A nanobody against a DUF982 protein from Phyllobacterium

An arginine stands out from a helix on the target, a DUF982 domain-containing protein from Phyllobacterium, with leucines and an isoleucine around it and acidic residues further along. This is where our binder, a nanobody, is modelled to sit. All structures and binding effects here are computed predictions, not experimental findings.

The target sequence is: MRRLRFESVTVETRHVGRYRVIASVDAAADFLAHDWPTEKGPIHLRARIACLDALENALSADEAREAFIEAAKESGILIRDDR

The starting nanobody is: EVQLVESGGGLVQAGGSLRLFCAASGFTVSNAELAWLRQAPGKRREWVALINSGGKTAYADSVKDRFTISRDNAKNTVSLQMNSLKPEDTAIYFCARLLGFYSRLWGQGTQVTVSS

This is the structural model for those sequences.
């Protein structure tokens, strides 16, 4: 059974004081595509690629999580990466 | 019909250079989100270089400062200049375009072989 879950990452949303907890590749991919609150740099695109690779079994869920964290750092929206 | 076709692969000695081309038809490359990925035998596919819709680029650490991705809107192509090639760069190289959230358009790939 594959859920592509990973240890959660908390990010800022478009609404000040509101956060989103991301705990799967599917949720990360959706947030990257639909809910990203700021301008999209090149690391945002890298994270989209990583999520697609993970959904195709070409990358691990943890590697996609790492790429998502880097995109969140690039955009200044990373609040917490749970370990 | 929408297609990507890679070319420019071949056999090259370590330390040499190659330029790969990705020719697009059925869409324009000018604002497309495009990447080069590669896969060596027995290894998983890895990203190499990307260019976003705004023209910003990023590179995998293993190729940074040796490879350059660029766009030629007049020829409707994306290219990958590869310098200081190493045997570890031996792989099939694929051009890919991201299509919305869930999918990519792939080319058929072009083989690059770097001999020591």
């Amino acid at each position: 059974m594959r859920r592509l879950r990973f240890e959660s990452v908390t990010v800022e949303t478009r609404h000040v004081g509101r956060y989103r907890v991301i705990a799967s590749v599917d949720a990360a991919a959706d947030f990257l595509a639909h809910d990203w609150p700021t301008e999209k740099g090149p690391i945002h695109l890298r994270a989209r690629i990583a999520c697609l690779d993970a959904l195709e079994n070409a990358l691990s869920a943890d590697e996609a999580r790492e790429a998502f964290i880097e995109a969140a750092k690039e955009s200044g929206i990373l609040i917490r990466d749970d370990r | 019909e929408v297609q990507l076709v890679e070319s420019g692969g071949g056999l090259v000695q370590a330390g040499g250079s190659l330029r790969l081309f990705c020719a697009a038809s059925g869409f324009t490359v000018s604002n497309a989100e495009l990447a080069w990925l590669r896969q060596a035998p027995g290894k998983r596919r890895e990203w190499v270089a990307l260019i976003n819709s705004g023209g910003k680029t990023a590179y995998a650490d293993s190729v940074k400062d040796r490879f350059t991705i660029s766009r030629d809107n007049a020829k409707n192509t994306v290219s990958l200049q590869m310098n200081s090639l190493k045997p570890e760069d031996t792989a099939i190289y694929f051009c890919a375009r991201l299509l919305g959230f869930y999918s990519r358009l792939w080319g058929q790939g072009t083989q690059v072989t770097v001999s020591s």

Numbering runs sequentially along each chain, without an antibody scheme. The arginine, target Arg48, forms a salt bridge with binder Glu33 and a hydrogen bond to the backbone of binder Gly100. Binder Leu50 and Leu98 cover the hydrophobic strip beside it, while binder Arg44, Arg45 and Arg104 meet the acidic residues. Each trial edits the template, meaning the best design so far.

Trial 1. Changing alanine 58 to tryptophan is expected to weaken the complex greatly. In CDR2, the alanine only grazes target Pro42 and Ile43, and with tryptophan there the binder cannot be placed reliably. The indole may be too large for the space. The starting design remains the template.

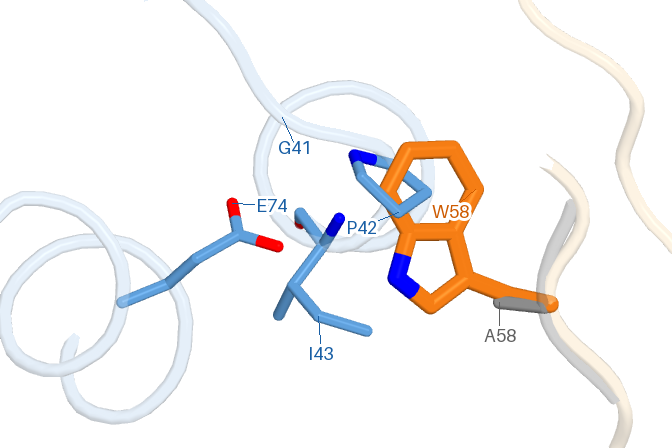
Alanine 58 to tryptophan, laid onto the earlier pose near target Pro42 and Ile43, with the old side chain gray, the new one orange and target residues blue. The close-ups each come from a single predicted structure, whose polar contacts are dashed; the description keeps to bonds found in a majority of the models.

Trial 2. Glutamate 33 to tyrosine with asparagine 52 to leucine is expected to weaken binding severely. Both original residues, in CDR1 and CDR2 respectively, rest against target Leu45, and the glutamate pairs with target Arg48. No dependable pose emerges. Losing the salt bridge is a plausible cause, though the edits cannot be separated.

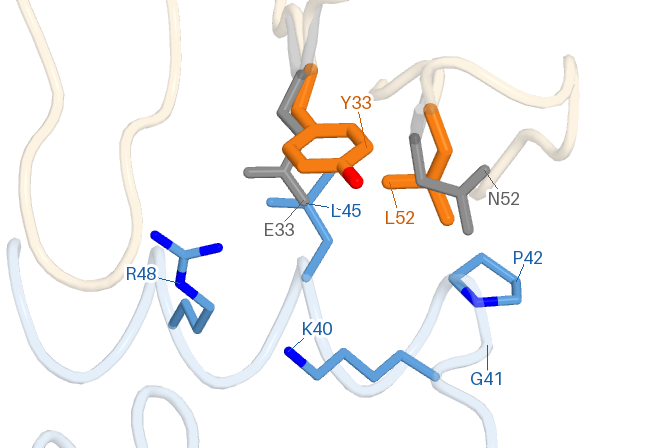
Glutamate 33 to tyrosine and asparagine 52 to leucine, laid onto the earlier pose beside target Pro42, Leu45 and Arg48.

Trial 3. Once glutamate 33 to valine and phenylalanine 101 to glycine are in the sequence, predicted affinity is much lower. Valine cannot balance the charge of target Arg48, and glycine removes the CDR3 ring that lies on target Ala33 and His34. Either loss could explain why the binder's placement becomes uncertain.

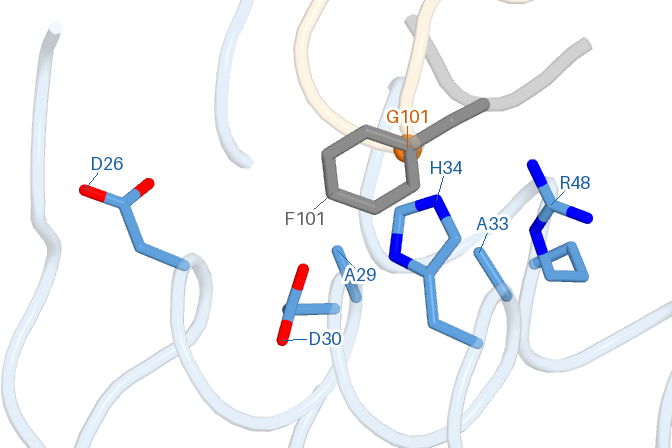
Phenylalanine 101 to glycine, with target Ala29, Asp30, Ala33 and His34.

Trial 4. Asparagine 52 to valine, alone, is expected to destabilize the complex badly. The asparagine leans on target Leu45, which might seem to invite a hydrophobic partner, yet the variant has no convincing pose. Perhaps CDR2 needs the polar amide or tolerates branching poorly; the contacts do not say.

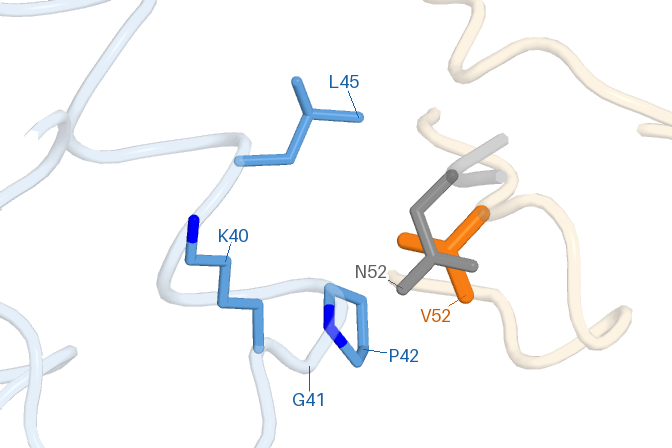
Asparagine 52 to valine, near target Lys40, Gly41, Pro42 and Leu45.

Trial 5. Lysine 56 to glutamine is expected to improve binding. This CDR2 side chain lies against target Pro42 both before and after, so the contacts do not explain the gain. Removing a positive charge near target Lys40 may help. Gln56 is carried forward in the new template.

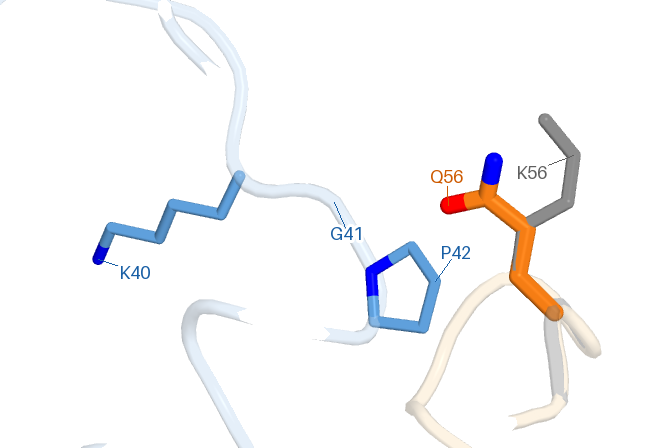
Lysine 56 to glutamine, beside target Lys40, Gly41 and Pro42.

Trial 6. With asparagine 52 to serine and phenylalanine 101 to leucine in place, predicted affinity is far lower. In this template, binder Asn52 brushes target Lys40, Gly41, Pro42 and Leu45, and serine keeps only the last. Leucine retains the phenylalanine's packing against target Ala29, Asp30 and His34 but gives up Ala33. Binder Tyr102 gains contact with target Asp26, apparently too little to compensate for the smaller side chains.

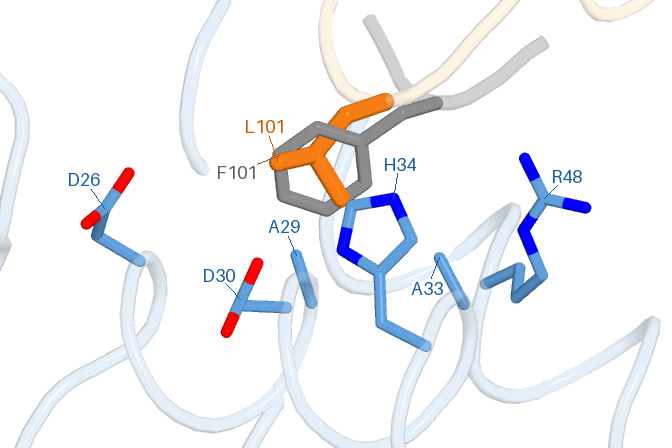
Phenylalanine 101 to leucine, with target Asp26, Ala29, Asp30, Ala33 and His34.

Trial 7. Asparagine 52 to tryptophan with glycine 100 to tyrosine is expected to give a much weaker complex. Large rings replace a lightly engaged asparagine and the CDR3 glycine whose backbone bonds to target Arg48. The model finds no trustworthy arrangement, and crowding at either position could be responsible.

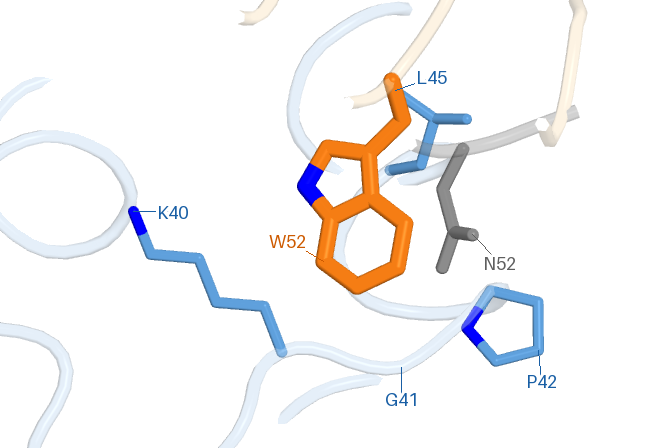
Asparagine 52 to tryptophan, near target Lys40, Gly41, Pro42 and Leu45.

Trial 8. Leucine 98 to serine is expected to weaken binding sharply. This CDR3 leucine sits centrally, against target Leu45, Arg48, Ile49 and Leu52, and the serine variant has no settled pose. A short, polar side chain presumably cannot cover that greasy helical face.

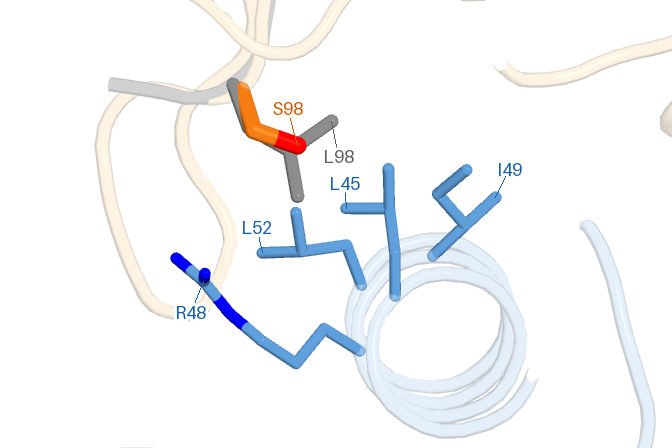
Leucine 98 to serine, laid onto the earlier pose against target Leu45, Arg48, Ile49 and Leu52.

Trial 9. Once leucine 50 to phenylalanine and tyrosine 102 to leucine are made, computed affinity falls steeply. Binder Leu50 in CDR2 spans target Pro42, Leu45, Arg46 and Ile49, whereas phenylalanine reaches only Leu45. Binder Glu33 and Leu98 also lose their packing on target Leu45, and binder Gln56 leaves target Pro42, as though the ring wedges the surfaces apart. There are gains: binder Leu102 settles on target Asp26 and Leu55, where tyrosine only skims Asp26 and Leu52, and binder Trp47 picks up target Ile49. They appear insufficient.

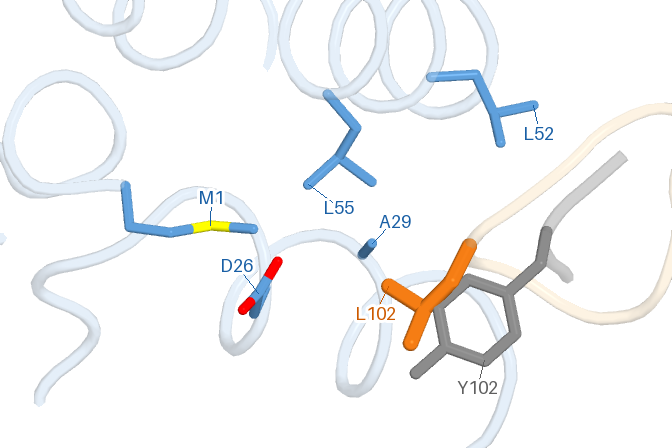
Tyrosine 102 to leucine, with target Asp26, Ala29, Leu52 and Leu55.

Trial 10. Glutamine 56 to isoleucine with threonine 57 to isoleucine is expected to weaken the complex markedly. Position 56 still rests on target Pro42, and position 57 still hardly reaches it. Binder Asn52 gains a hydrogen bond to the backbone of target Lys40, but binder Leu50 loses target Pro42. CDR2 may have shifted, although these small changes do not readily explain so large a drop.

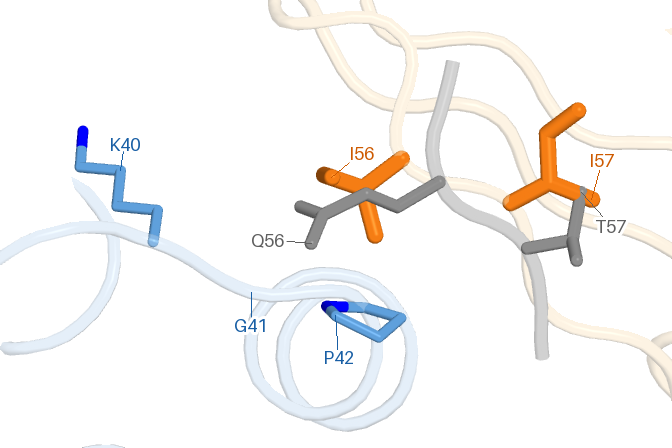
Glutamine 56 to isoleucine and threonine 57 to isoleucine, beside target Lys40, Gly41 and Pro42.

Trial 11. Leucine 50 to threonine is expected to weaken binding. Threonine holds on to target Leu45 and Ile49 but no longer packs against Pro42 or Arg46. The shorter, more polar side chain seems to fit the space without filling it.

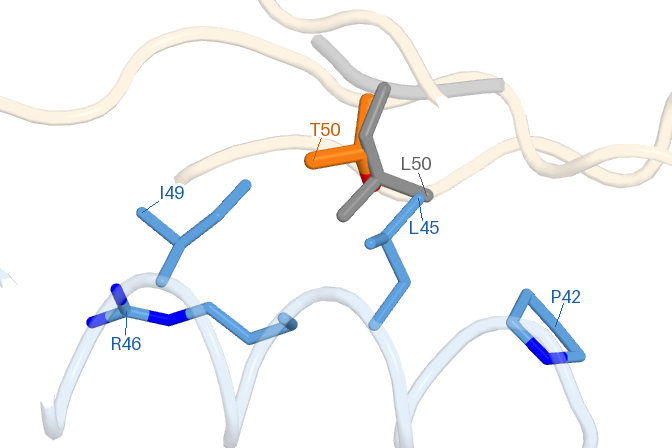
Leucine 50 to threonine, facing target Pro42, Leu45, Arg46 and Ile49.

Trial 12. With alanine 58 to isoleucine and glycine 100 to serine in the sequence, modelled affinity is much lower. Isoleucine turns a glancing contact into packing against target Pro42, Leu45 and Arg46, while binder Leu50 loses its hold on that proline. Serine merely brushes target Ala29, Ala33, His34 and Arg48, and the glycine's backbone hydrogen bond is gone. That bond may be worth more than the added packing, but neither edit is tested alone.

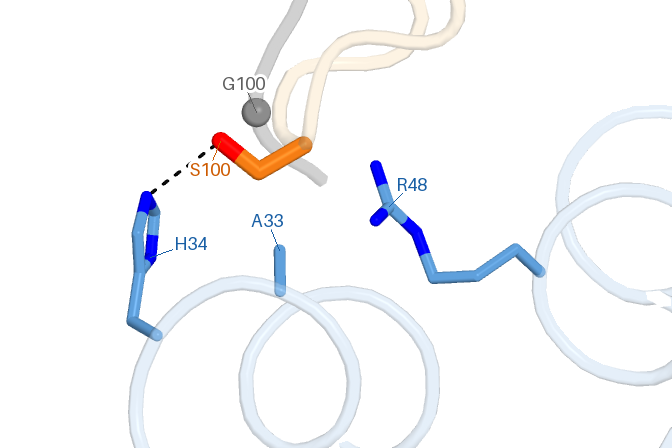
Glycine 100 to serine, with the old binder laid onto the new pose near target Ala33, His34 and Arg48.

Trial 13. Leucine 50 to tryptophan is expected to loosen the complex greatly. Of the leucine's partners, tryptophan keeps only target Leu45. Binder Trp47 gains that same residue, but binder Glu33 and Leu98 lose it, and binder Gln56 comes off target Pro42. This single edit reproduces the losses seen with phenylalanine, suggesting that an aromatic ring here displaces its neighbours from the helix.

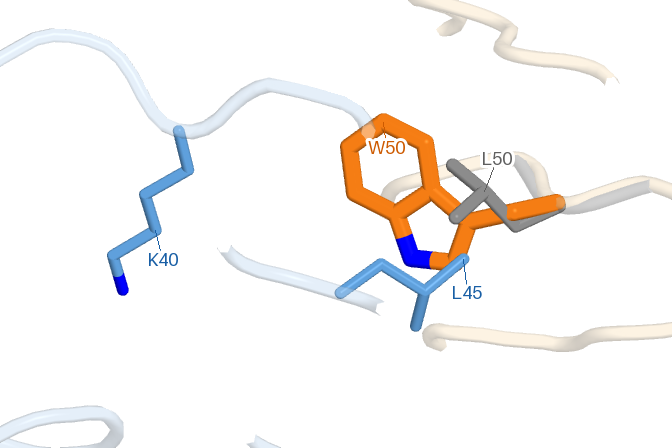
Leucine 50 to tryptophan, with the old binder laid onto the new pose near target Lys40 and Leu45.

Trial 14. Leucine 50 to glutamate with isoleucine 51 to asparagine is expected to impair binding severely. Glutamate stays against target Leu45 and Arg46 and hydrogen-bonds to the latter's backbone, but loses Pro42 and Ile49, although binder Trp47 picks up that isoleucine. Position 51 scarcely meets target Leu45 either way. Burying a charge is probably costly, and the asparagine may also disturb the nanobody's own packing.

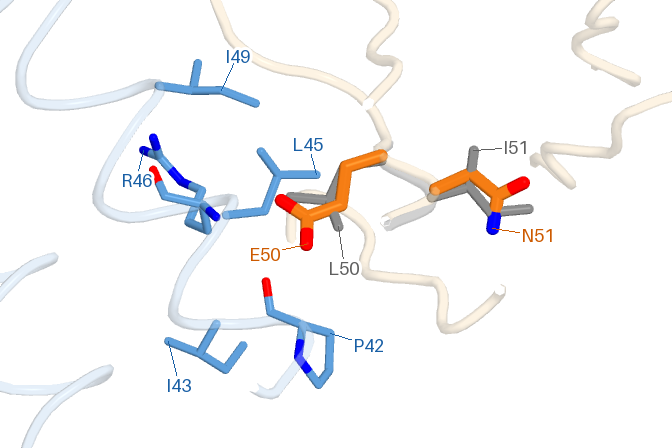
Leucine 50 to glutamate and isoleucine 51 to asparagine, with target Pro42, Leu45, Arg46 and Ile49.

Trial 15. Once leucine 98 to isoleucine and arginine 104 to glycine are introduced, predicted affinity is far lower. The first edit keeps a hydrophobic side chain at the centre. The second removes a CDR3 arginine that lies across target Leu52 and forms salt bridges with target Asp53 and Glu56. That is the more drastic chemical change, but with no reliable pose the cause remains an inference.

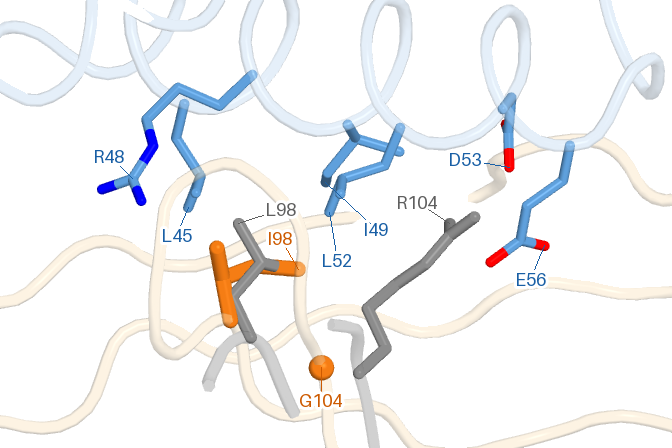
Leucine 98 to isoleucine and arginine 104 to glycine, with target Ile49, Leu52, Asp53 and Glu56.

Trial 16. Leucine 98 to isoleucine with phenylalanine 101 to proline is expected to strengthen the complex greatly. Isoleucine keeps target Leu45, Arg48, Ile49 and Leu52. Proline covers target Ala29, Ala33 and His34, giving up Asp30, and binder Tyr102 now rests on target Asp26. Proline may stiffen CDR3 in a suitable shape, but neither edit can be credited alone. Since Ile98 is accommodated here, the lost arginine looks the likelier problem in trial 15. Both edits are carried forward.

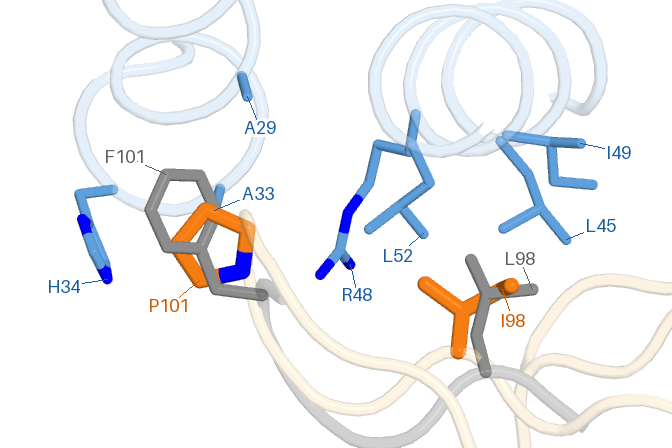
Leucine 98 to isoleucine and phenylalanine 101 to proline, with target Ala29, Ala33, His34, Leu45, Arg48, Ile49 and Leu52.

The best design overall combines lysine 56 to glutamine, leucine 98 to isoleucine and phenylalanine 101 to proline. It is predicted to bind far better than the start, and its interface is modelled with confidence.

The final sequence is: EVQLVESGGGLVQAGGSLRLFCAASGFTVSNAELAWLRQAPGKRREWVALINSGGQTAYADSVKDRFTISRDNAKNTVSLQMNSLKPEDTAIYFCARILGPYSRLWGQGTQVTVSS

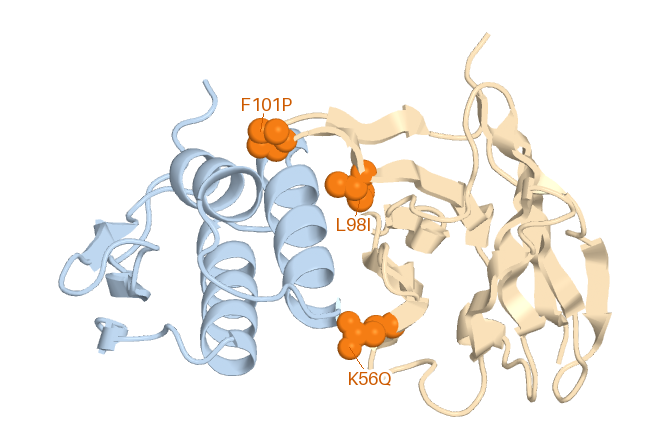
The whole final complex, with the target pale blue, the binder pale orange and the side chains that differ from the start as orange spheres.

For this target, the predictions favor medium-sized aliphatic side chains over the helical strip running from Pro42 to Leu52: leucine at binder position 50, and isoleucine or leucine at 98. They favor holding target Arg48 with both binder Glu33 and the backbone of binder Gly100. The best model also keeps binder Arg45 and Arg104 against target Asp53 and Glu56, and binder Arg44 against target Glu63, although the framework arginines at 44 and 45 are never varied.

At the binder's rim, the predictions favor asparagine at 52, glutamine at 56 and, together with Ile98, proline at 101. Beside that proline, binder Tyr102 hydrogen-bonds to the backbone of target Asp26 and lies against target Ala29 and Leu55. The predictions disfavor aromatic or polar residues at binder position 50, serine at 98, and added bulk at 58. Every variant that replaces binder Glu33, Gly100 or Arg104 also fares much worse, though always in company with a second edit.